# Fitting a minibinder to a Paraburkholderia redoxin

The target was a redoxin domain-containing protein from Paraburkholderia, possibly a single domain of the full protein. Its site consisted of a β-strand available for backbone pairing, with neighboring helices and loops. All structures and binding outcomes described here were computed, not measured.

Target sequence: MQALAPRDGKPLVINLWATWCAPCQAEMPVLASAQARYPGLNLVFVNQGERRDTVDAFIKALNLRIANSLFDPELSVAKATETTAYPTTLFYDAS

Starting binder, 89 residues: MLTIENVIEKLKKIFEDLGENVEVDFIKKGKELIVRIKYKDEDEDEDEEDYPFYARIRFENGKIKEKKVGYSFNEYGMELYHHLKFFFN

Computed backbone of the complex, before any changes:
């Protein structure tokens, strides 16, 4: 968890998503807008189970502008957070 | 200052227009609040992850310390998910 963002005193928001997840696609522009609107948050998109080049091509095809796009090909974040469905958004406060 | 009771009150206002086909469960477990929303006519309430909308919110020192918000495919879950993922920050 802590390796997903710097320790800078800001809350951590994690979005768990996959390219085959249609509702993930629908929400990503809203999350990208929130990322830009709230620089006081570390908003991190963690792709579940897919390769970087697949994910990058997908994001480009959707014309998304997102920062902090991370990859979890072995589903370690989903397992650690007991997440069984996507999309799932996790919030951890700044401490 | 947030309490589980205050959050339940706010969520009830948000859910007020969900209609009569929807059942909302609030489950308190110590410092945690679990919220689940399902259709009353569904036979799919075997596990938490089968619910259209699911949230788990942990409180500490009058603050939300952690929250987890997710949903399965349906229009009500998606709308509520968007309202809730940033509502309590």
């Amino acid at each position: 968890m802590q390796a997903l963002a710097p320790r800078d005193g800001k809350p951590l928001v994690i979005n768990l998503w996959a390219t085959w997840c249609a509702p993930c696609q629908a929400e990503m522009p809203v999350l990208a807008s929130a990322q830009a609107r709230y620089p006081g948050l570390n908003l991190v998109f963690v792709n579940q189970g897919e390769r970087r080049d697949t994910v990058d091509a997908f994001i480009k095809a959707l014309n998304l502008r997102i920062a902090n796009s991370l990859f979890d090909p072995e589903l370690s974040v989903a397992k650690a957070t007991e997440t069984t469905a996507y999309p799932t958004t996790l919030f951890y406060d700044a401490s | 200052m947030l309490t589980i009771e205050n959050v339940i009150e706010k969520l009830k206002k948000i859910f007020e227009d969900l209609g009569e086909n929807v059942e909302v469960d609030f489950i308190k477990k110590g410092k945690e609040l679990i919220v689940r929303i399902k259709y009353k006519d569904e036979d799919e309430d075997e596990d938490e992850e089968d619910y259209p909308f699911y949230a788990r919110i942990r409180f500490e020192n009058g603050k939300i310390k952690e929250k987890k918000v997710g949903y399965s495919f349906n229009e009500y879950g998606m709308e509520l998910y968007h309202h809730l993922k940033f509502f309590f920050n």

In the starting model, the binder's fourth strand paired with target Thr89, Phe91 and Asp93, while its second helix lay against target residues including Glu27, Leu31 and Ala34. Each variant was made from, and compared with, the best design so far, called the incumbent. Mutated positions always belong to the binder.

## The paired strand and adjoining loop

The first variant was p.Lys67Ile, in the fourth strand, where the lysine shared a backbone hydrogen bond with target Phe91 and packed against it. The modelled interaction got stronger, making this the incumbent. Isoleucine kept both contacts, but the pose shifted: binder Tyr81 reached target Phe91 and binder Glu66 hydrogen-bonded to target Tyr92, while binder Lys65 lost contacts with target Asp93 and Ser95. A nonpolar, β-branched residue probably suited both the strand and its aromatic neighbor.

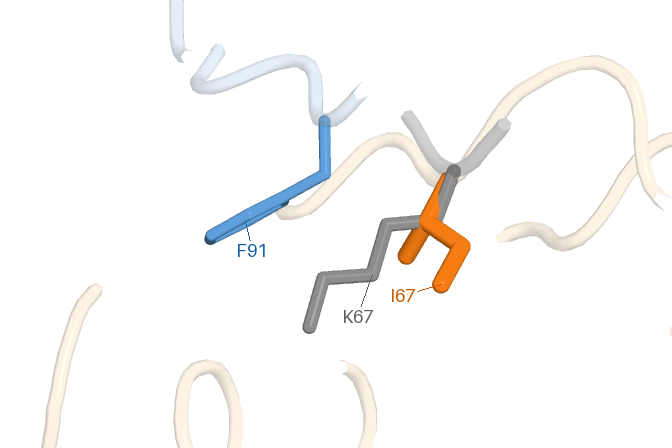
The p.Lys67Ile mutation beside target Phe91, with the old side chain in gray, the new one in orange and target residues in blue. Each close-up shows one of several predicted models, with close polar atoms joined by dashes; some don't hold up in repeat predictions, and the text doesn't count them.

Next, p.Ile67Gln replaced that same isoleucine against target Phe91. Computed binding went down sharply, and the binder could no longer be placed reliably. There were no trustworthy contacts to inspect, but a polar amide plausibly made a poor partner for the phenyl ring.

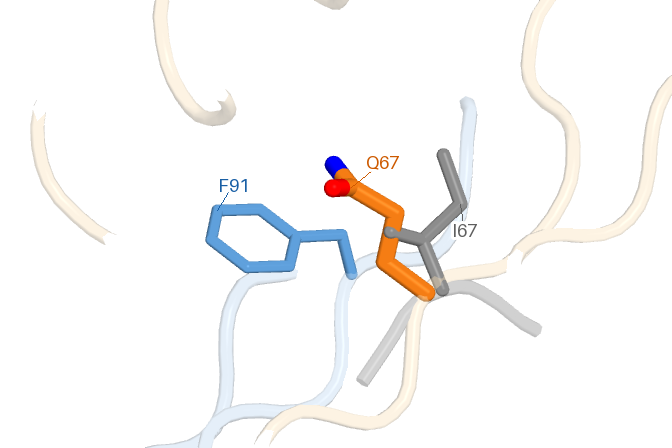
The p.Ile67Gln mutation with target Phe91.

The pair p.Phe73Glu and p.Met78Arg altered the adjoining loop and second helix. The phenylalanine touched target Glu27, Val30, Leu31 and Phe91, while the methionine had no consistent partner. The ranking hardly moved, and the incumbent stayed. Glu73 made no lasting contact, but in a shifted pose Arg78 met target Val30 and binder Lys65 regained its backbone bond to target Asp93. The gains may have offset the losses.

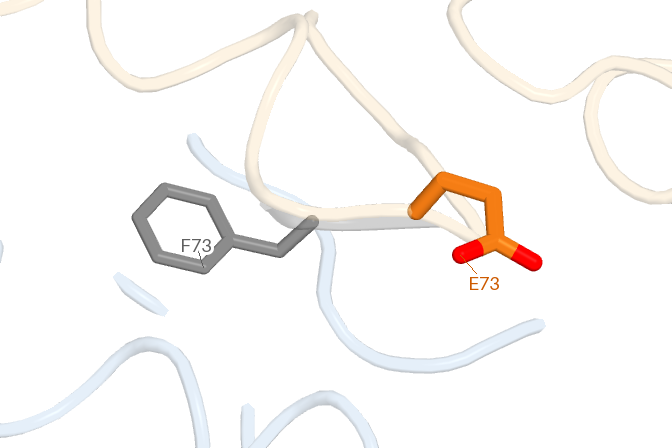
The p.Phe73Glu mutation, with the old binder laid onto the new pose and no target residue near enough to draw.

Back on the strand, p.Gly70Thr replaced a glycine that only grazed target Pro87 and Thr88. This variant ranked higher and was carried forward. Threonine brushed the same residues just as lightly, so contacts did not explain the gain. It may have steadied the strand, a conformation that threonine favors far more than flexible glycine does.

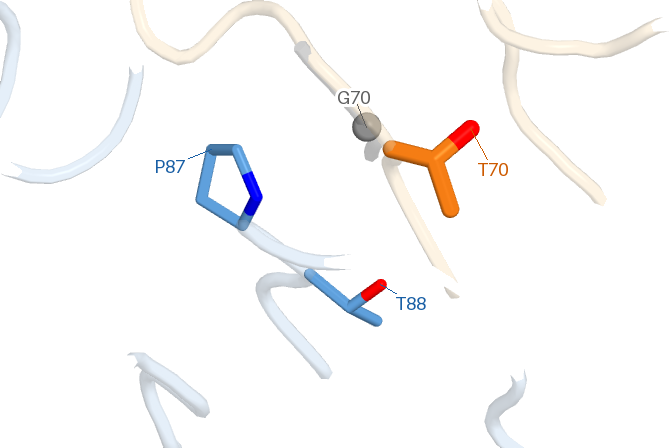
The p.Gly70Thr mutation near target Pro87 and Thr88.

One position earlier, p.Val69Tyr enlarged a valine that bonded to the backbone of target Thr89 and rested on Phe91. It was predicted to weaken binding greatly and was dropped. Tyrosine kept the backbone bond but leaned on Thr89 instead, and packing elsewhere on target Leu90 and Asp93 disappeared. The ring was probably too bulky for this seam.

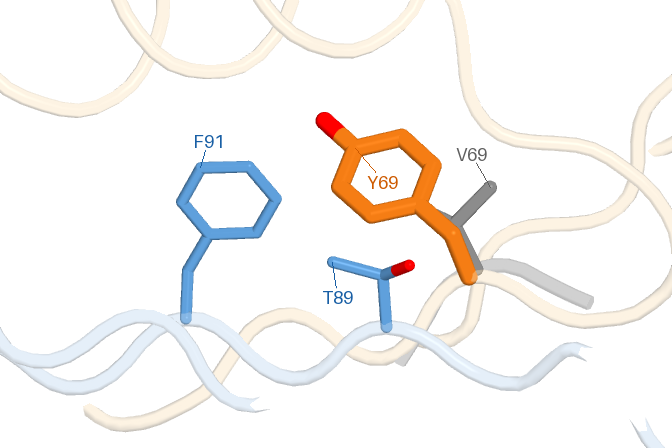
The p.Val69Tyr mutation with target Thr89 and Phe91.

## The second helix and the strand beside it

A helix variant combined p.Asn74Ala, p.Gly77Ala, p.Glu79Trp and p.Phe86Glu, at positions that then had no regular target contact. The set was computed to be favorable, and all four mutations entered the incumbent. Ala74 hydrogen-bonded through its backbone to target Glu27, and Ala77 nestled against target Thr89 and Phe91, while Trp79 and Glu86 found no steady partner. Binder Arg56 and Glu75 gained salt bridges to target Glu82 and Arg37, respectively. Alanine may have stabilized the helix and filled a small gap, though no mutation could be credited individually.

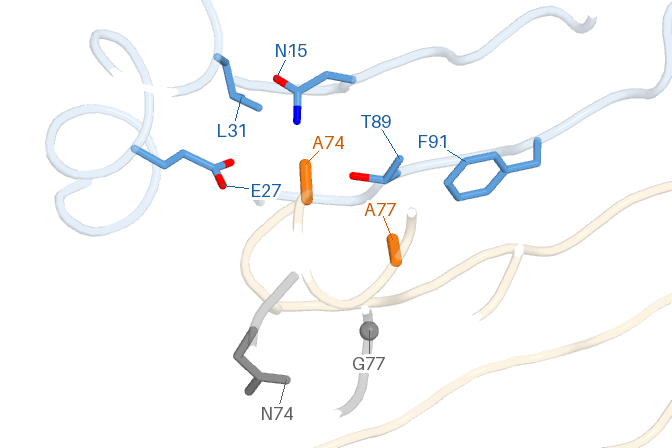
The p.Asn74Ala and p.Gly77Ala mutations with target Asn15, Glu27, Leu31, Thr89 and Phe91, the old binder laid onto the new pose.

The mutations p.Glu49Tyr and p.Ile67His changed a loop glutamate that skimmed target Ala85 and the isoleucine on target Phe91. The variant ranked far lower and yielded no dependable pose. The resemblance to the glutamine result suggested that polarity at position 67 was responsible, although the loop mutation could have contributed.

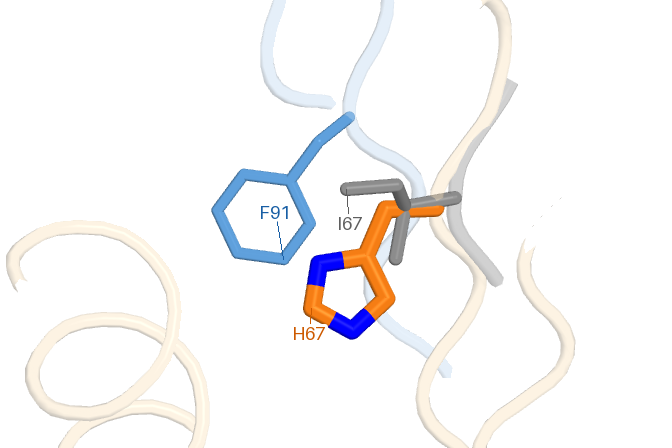
The p.Ile67His mutation with target Phe91.

The same two residues, by target Ala85 and Phe91, then received p.Glu49Asn and p.Ile67Tyr. Computed binding went down, leaving the incumbent in place. Asn49 had no stable contact, Tyr67 preserved the backbone bond and packing with Phe91, and binder Phe88 came off target Tyr92. An aromatic ring may have been a partial substitute for the more compact isoleucine, but its effect was not isolated.

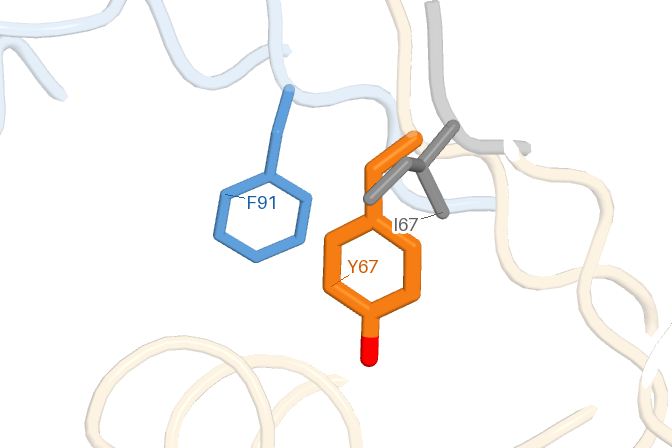
The p.Ile67Tyr mutation with target Phe91.

Another variant carried p.Val69Asn, p.Glu75Tyr, p.Tyr81Trp and p.Phe88Arg. On the target, the valine paired with Thr89, the glutamate bonded to Arg37 and Tyr38, the tyrosine touched Pro11 and Phe91, and the phenylalanine lay on Tyr92 and Asp93. The modelled interaction got much weaker, and the set was discarded. Asn69 retained the backbone bond, Trp81 extended to target Tyr92 and Asp93, and Arg88 formed a salt bridge with Asp93, but Tyr75 merely brushed target Val30. Asparagine's poor fit to strands or tyrosine's bulk at position 75 may have outweighed the added contacts.

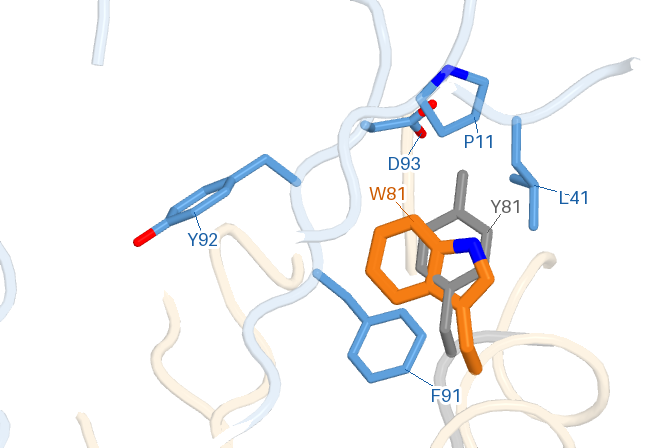
The p.Tyr81Trp mutation among target Pro11, Leu41, Phe91, Tyr92 and Asp93.

Then came p.Glu49Asp, p.Arg56Tyr, p.Ala77Arg and p.Tyr81Phe. The glutamate grazed target Ala85, and the arginine, on the third strand, bonded to target Thr81 and Glu82. The alanine and tyrosine both touched target Phe91, along with Thr89 and Pro11, respectively. The combination was computed to be unfavorable and was not kept. Asp49 and Tyr56 had no steady partners, Arg77 bonded to target Glu27 and Thr89, and Phe81 met target Val13, Thr89 and Phe91. The new salt bridge at position 77 perhaps failed to repay the loss of Arg56 and the cost of placing a charge in a snug space.

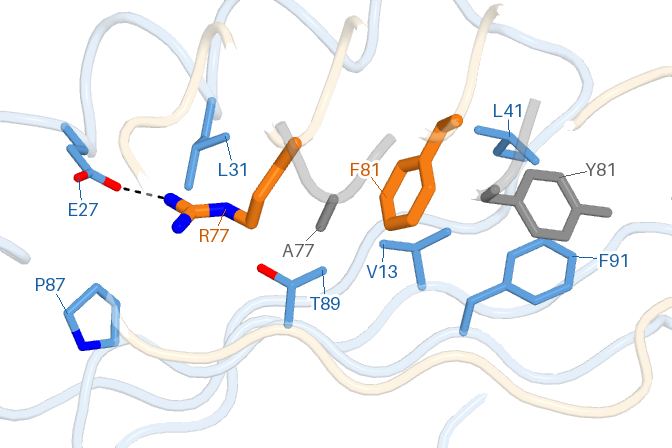
The p.Ala77Arg and p.Tyr81Phe mutations with target Val13, Glu27, Leu31, Leu41, Pro87, Thr89 and Phe91.

Farther along the helix, p.Lys85Phe replaced a lysine that no longer contacted the target consistently. It was predicted to weaken binding, so lysine stayed. Phenylalanine found no partner either, while binder Tyr71 lost its packing on target Tyr86 and binder Glu75 its hydrogen bond to target Tyr38. Nothing at the mutated position itself explained the result.

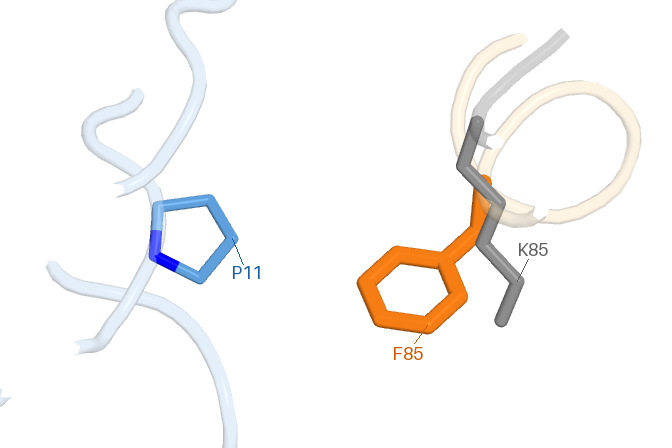
The p.Lys85Phe mutation with target Pro11.

The set p.Lys65Leu, p.Lys68Met, p.Phe73Met and p.Ala77Gln spanned strand, loop and helix. Lys65 skimmed target Phe91 and Tyr92, while Lys68 hydrogen-bonded to the backbone of target Thr81 and Glu82 and lay across Thr88 and Leu90. Phe73 rested on target Glu27, and Ala77 on target Thr89 and Phe91. This variant ranked lower and was set aside. Leu65 and Met73 made only glancing contacts, Met68 kept the packing without the hydrogen bonds, and Gln77 hydrogen-bonded to Thr89. Binder Glu75 also lost its bonds to target Arg37 and Tyr38. Removing the Lys68 amino group and adding polarity at position 77 were both plausible costs.

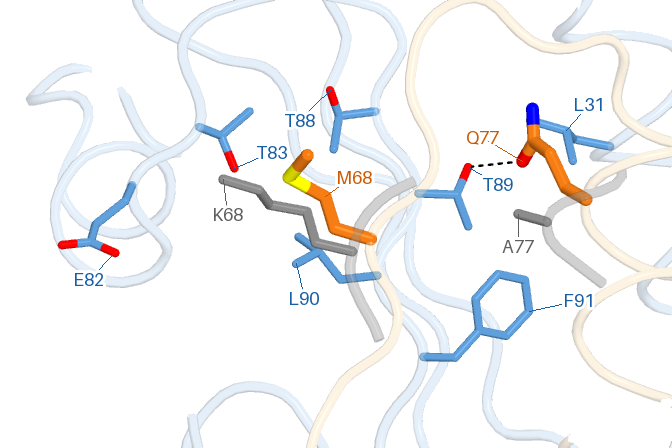
The p.Lys68Met and p.Ala77Gln mutations with target Leu31, Glu82, Thr83, Thr88, Thr89, Leu90 and Phe91.

A further variant joined p.Glu66Asp, p.Ala77Phe, p.Tyr81Phe and p.Asn89Glu. The glutamate touched target Leu90 and hydrogen-bonded to Tyr92, the alanine and tyrosine shared target Phe91, and the asparagine hydrogen-bonded to target Asp93 and Ser95. Computed binding was essentially unchanged, and the incumbent remained. Asp66 kept only its packing on Tyr92, and Glu89 let go. Both new rings touched Phe91, with Phe81 also reaching target Pro11, Leu41, Tyr92 and Asp93. Broader packing may have balanced the lost hydrogen bonds.

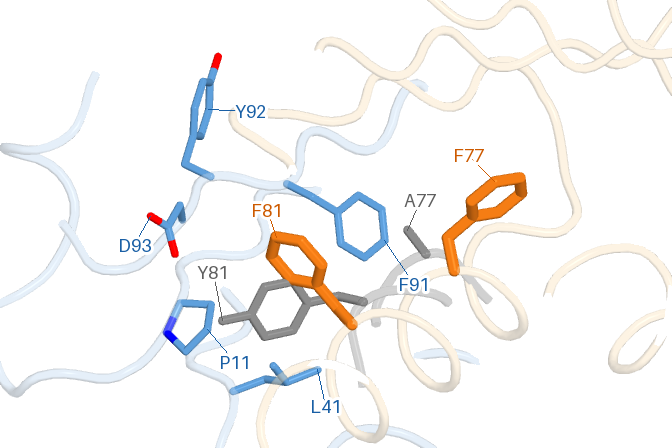
The p.Tyr81Phe and p.Ala77Phe mutations with target Pro11, Leu41, Phe91, Tyr92 and Asp93, the old binder laid onto the new pose.

## Where the loop enters the helix

On its own, p.Glu75Ile removed the salt bridge to target Arg37 and the hydrogen bond to target Tyr38. The modelled interaction stayed about level, and glutamate was retained. Isoleucine made no lasting contact, which suggested that those polar bonds added little overall, as often happens where water competes for them.

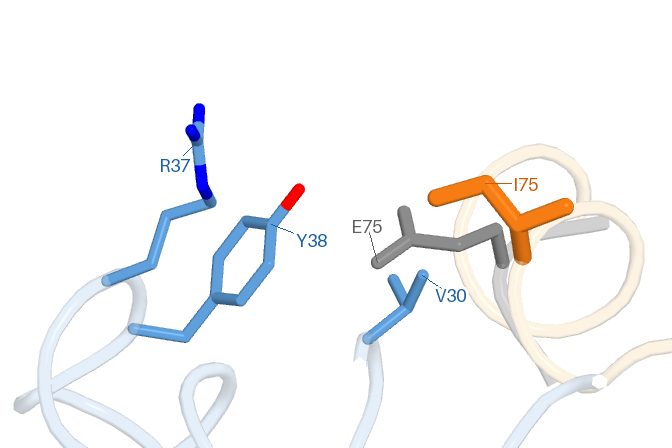
The p.Glu75Ile mutation with target Val30, Arg37 and Tyr38.

In p.Tyr71Val and p.Met78Ile, the outgoing tyrosine touched target Ala85 and Tyr86 and bonded to the backbone of Pro87, while the methionine lay against target Tyr38, Leu43 and Phe91. The pair was predicted to strengthen binding and joined the incumbent. Val71 gave up Tyr86 and Ile78 gave up Leu43, with their other contacts intact. Contacts alone did not account for the gain, though less flexible, β-branched side chains may have fitted more neatly.

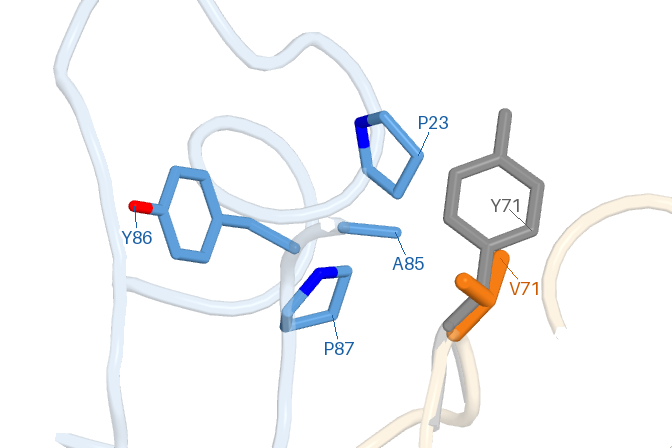
The p.Tyr71Val mutation with target Pro23, Ala85, Tyr86 and Pro87.

Next, p.Val71Ser replaced the valine that sat on target Ala85 and paired with Pro87. The modelled interaction got weaker, so valine stayed. Serine held the backbone bond but lost the packing, and binder Phe73 slipped off target Pro23 and Glu27. Some nonpolar bulk here probably helped seat the loop.

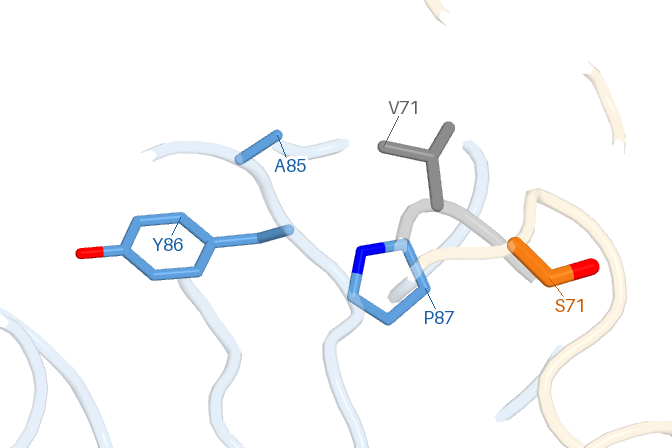
The p.Val71Ser mutation with target Ala85, Tyr86 and Pro87.

The pair p.Glu48Leu and p.Glu75Tyr changed a loop glutamate without a regular partner and the helix glutamate contacting target Val30, Arg37 and Tyr38. Computed binding went down steeply, and neither was kept. Leu48 made no steady contact, Tyr75 held only Val30, and packing elsewhere on target Ala85 and Phe91 was lost. Since isoleucine had been tolerated at position 75, the missing salt bridge seemed an insufficient explanation. Tyrosine's bulk or an indirect effect of Leu48 may have mattered more.

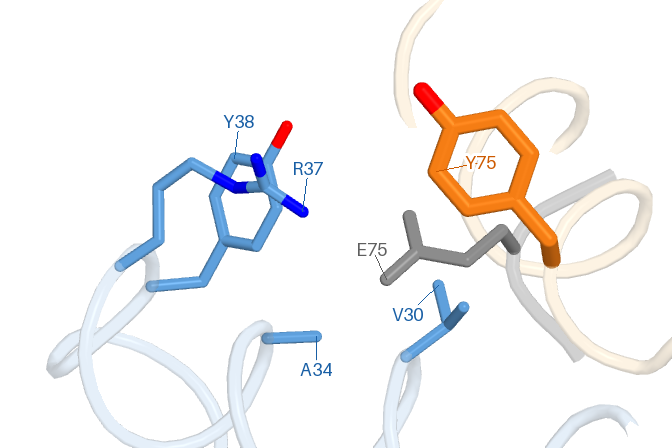
The p.Glu75Tyr mutation with target Val30, Ala34, Arg37 and Tyr38.

## The whole interface

The best design ranked far higher than the start. It carried p.Lys67Ile, p.Gly70Thr, p.Tyr71Val, p.Asn74Ala, p.Gly77Ala, p.Met78Ile, p.Glu79Trp and p.Phe86Glu, and its interface was predicted with confidence.

Final sequence: MLTIENVIEKLKKIFEDLGENVEVDFIKKGKELIVRIKYKDEDEDEDEEDYPFYARIRFENGKIKEIKVTVSFAEYAIWLYHHLKEFFN

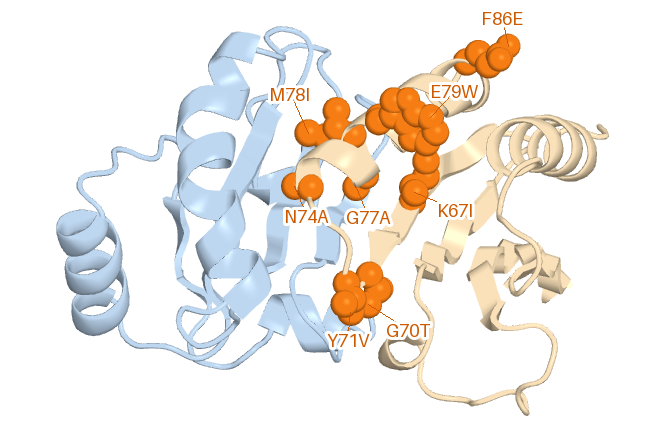
The final complex, with the target in pale blue, the binder in pale orange and side chains that differ from the start as orange spheres.

The predictions favored a binder whose positions 67, 69 and 71 paired through the backbone with target Phe91, Thr89 and Pro87. Compact, nonpolar, β-branched residues fared best at those positions, and threonine outranked glycine at 70. Binder Arg56 and Lys68 supplied positively charged groups to target Thr81 and Glu82, though neither was tested alone.

On the binder's helix, the favored arrangement surrounded target Phe91 with small Ala77, nonpolar Ile78 and aromatic Tyr81 and Phe88, while Ala74 met target Glu27 and Leu31. The salt bridge from binder Glu75 appeared dispensable.

Single mutations argued against glutamine at binder position 67, tyrosine at 69, serine at 71 and phenylalanine at 85. Combined mutations cast less certain doubt on histidine or tyrosine at 67, asparagine at 69, tyrosine at 75 and long polar residues at 77. Overall, the predictions favored a well-formed strand and close nonpolar packing around target Phe91 over extra bulk or added salt bridges.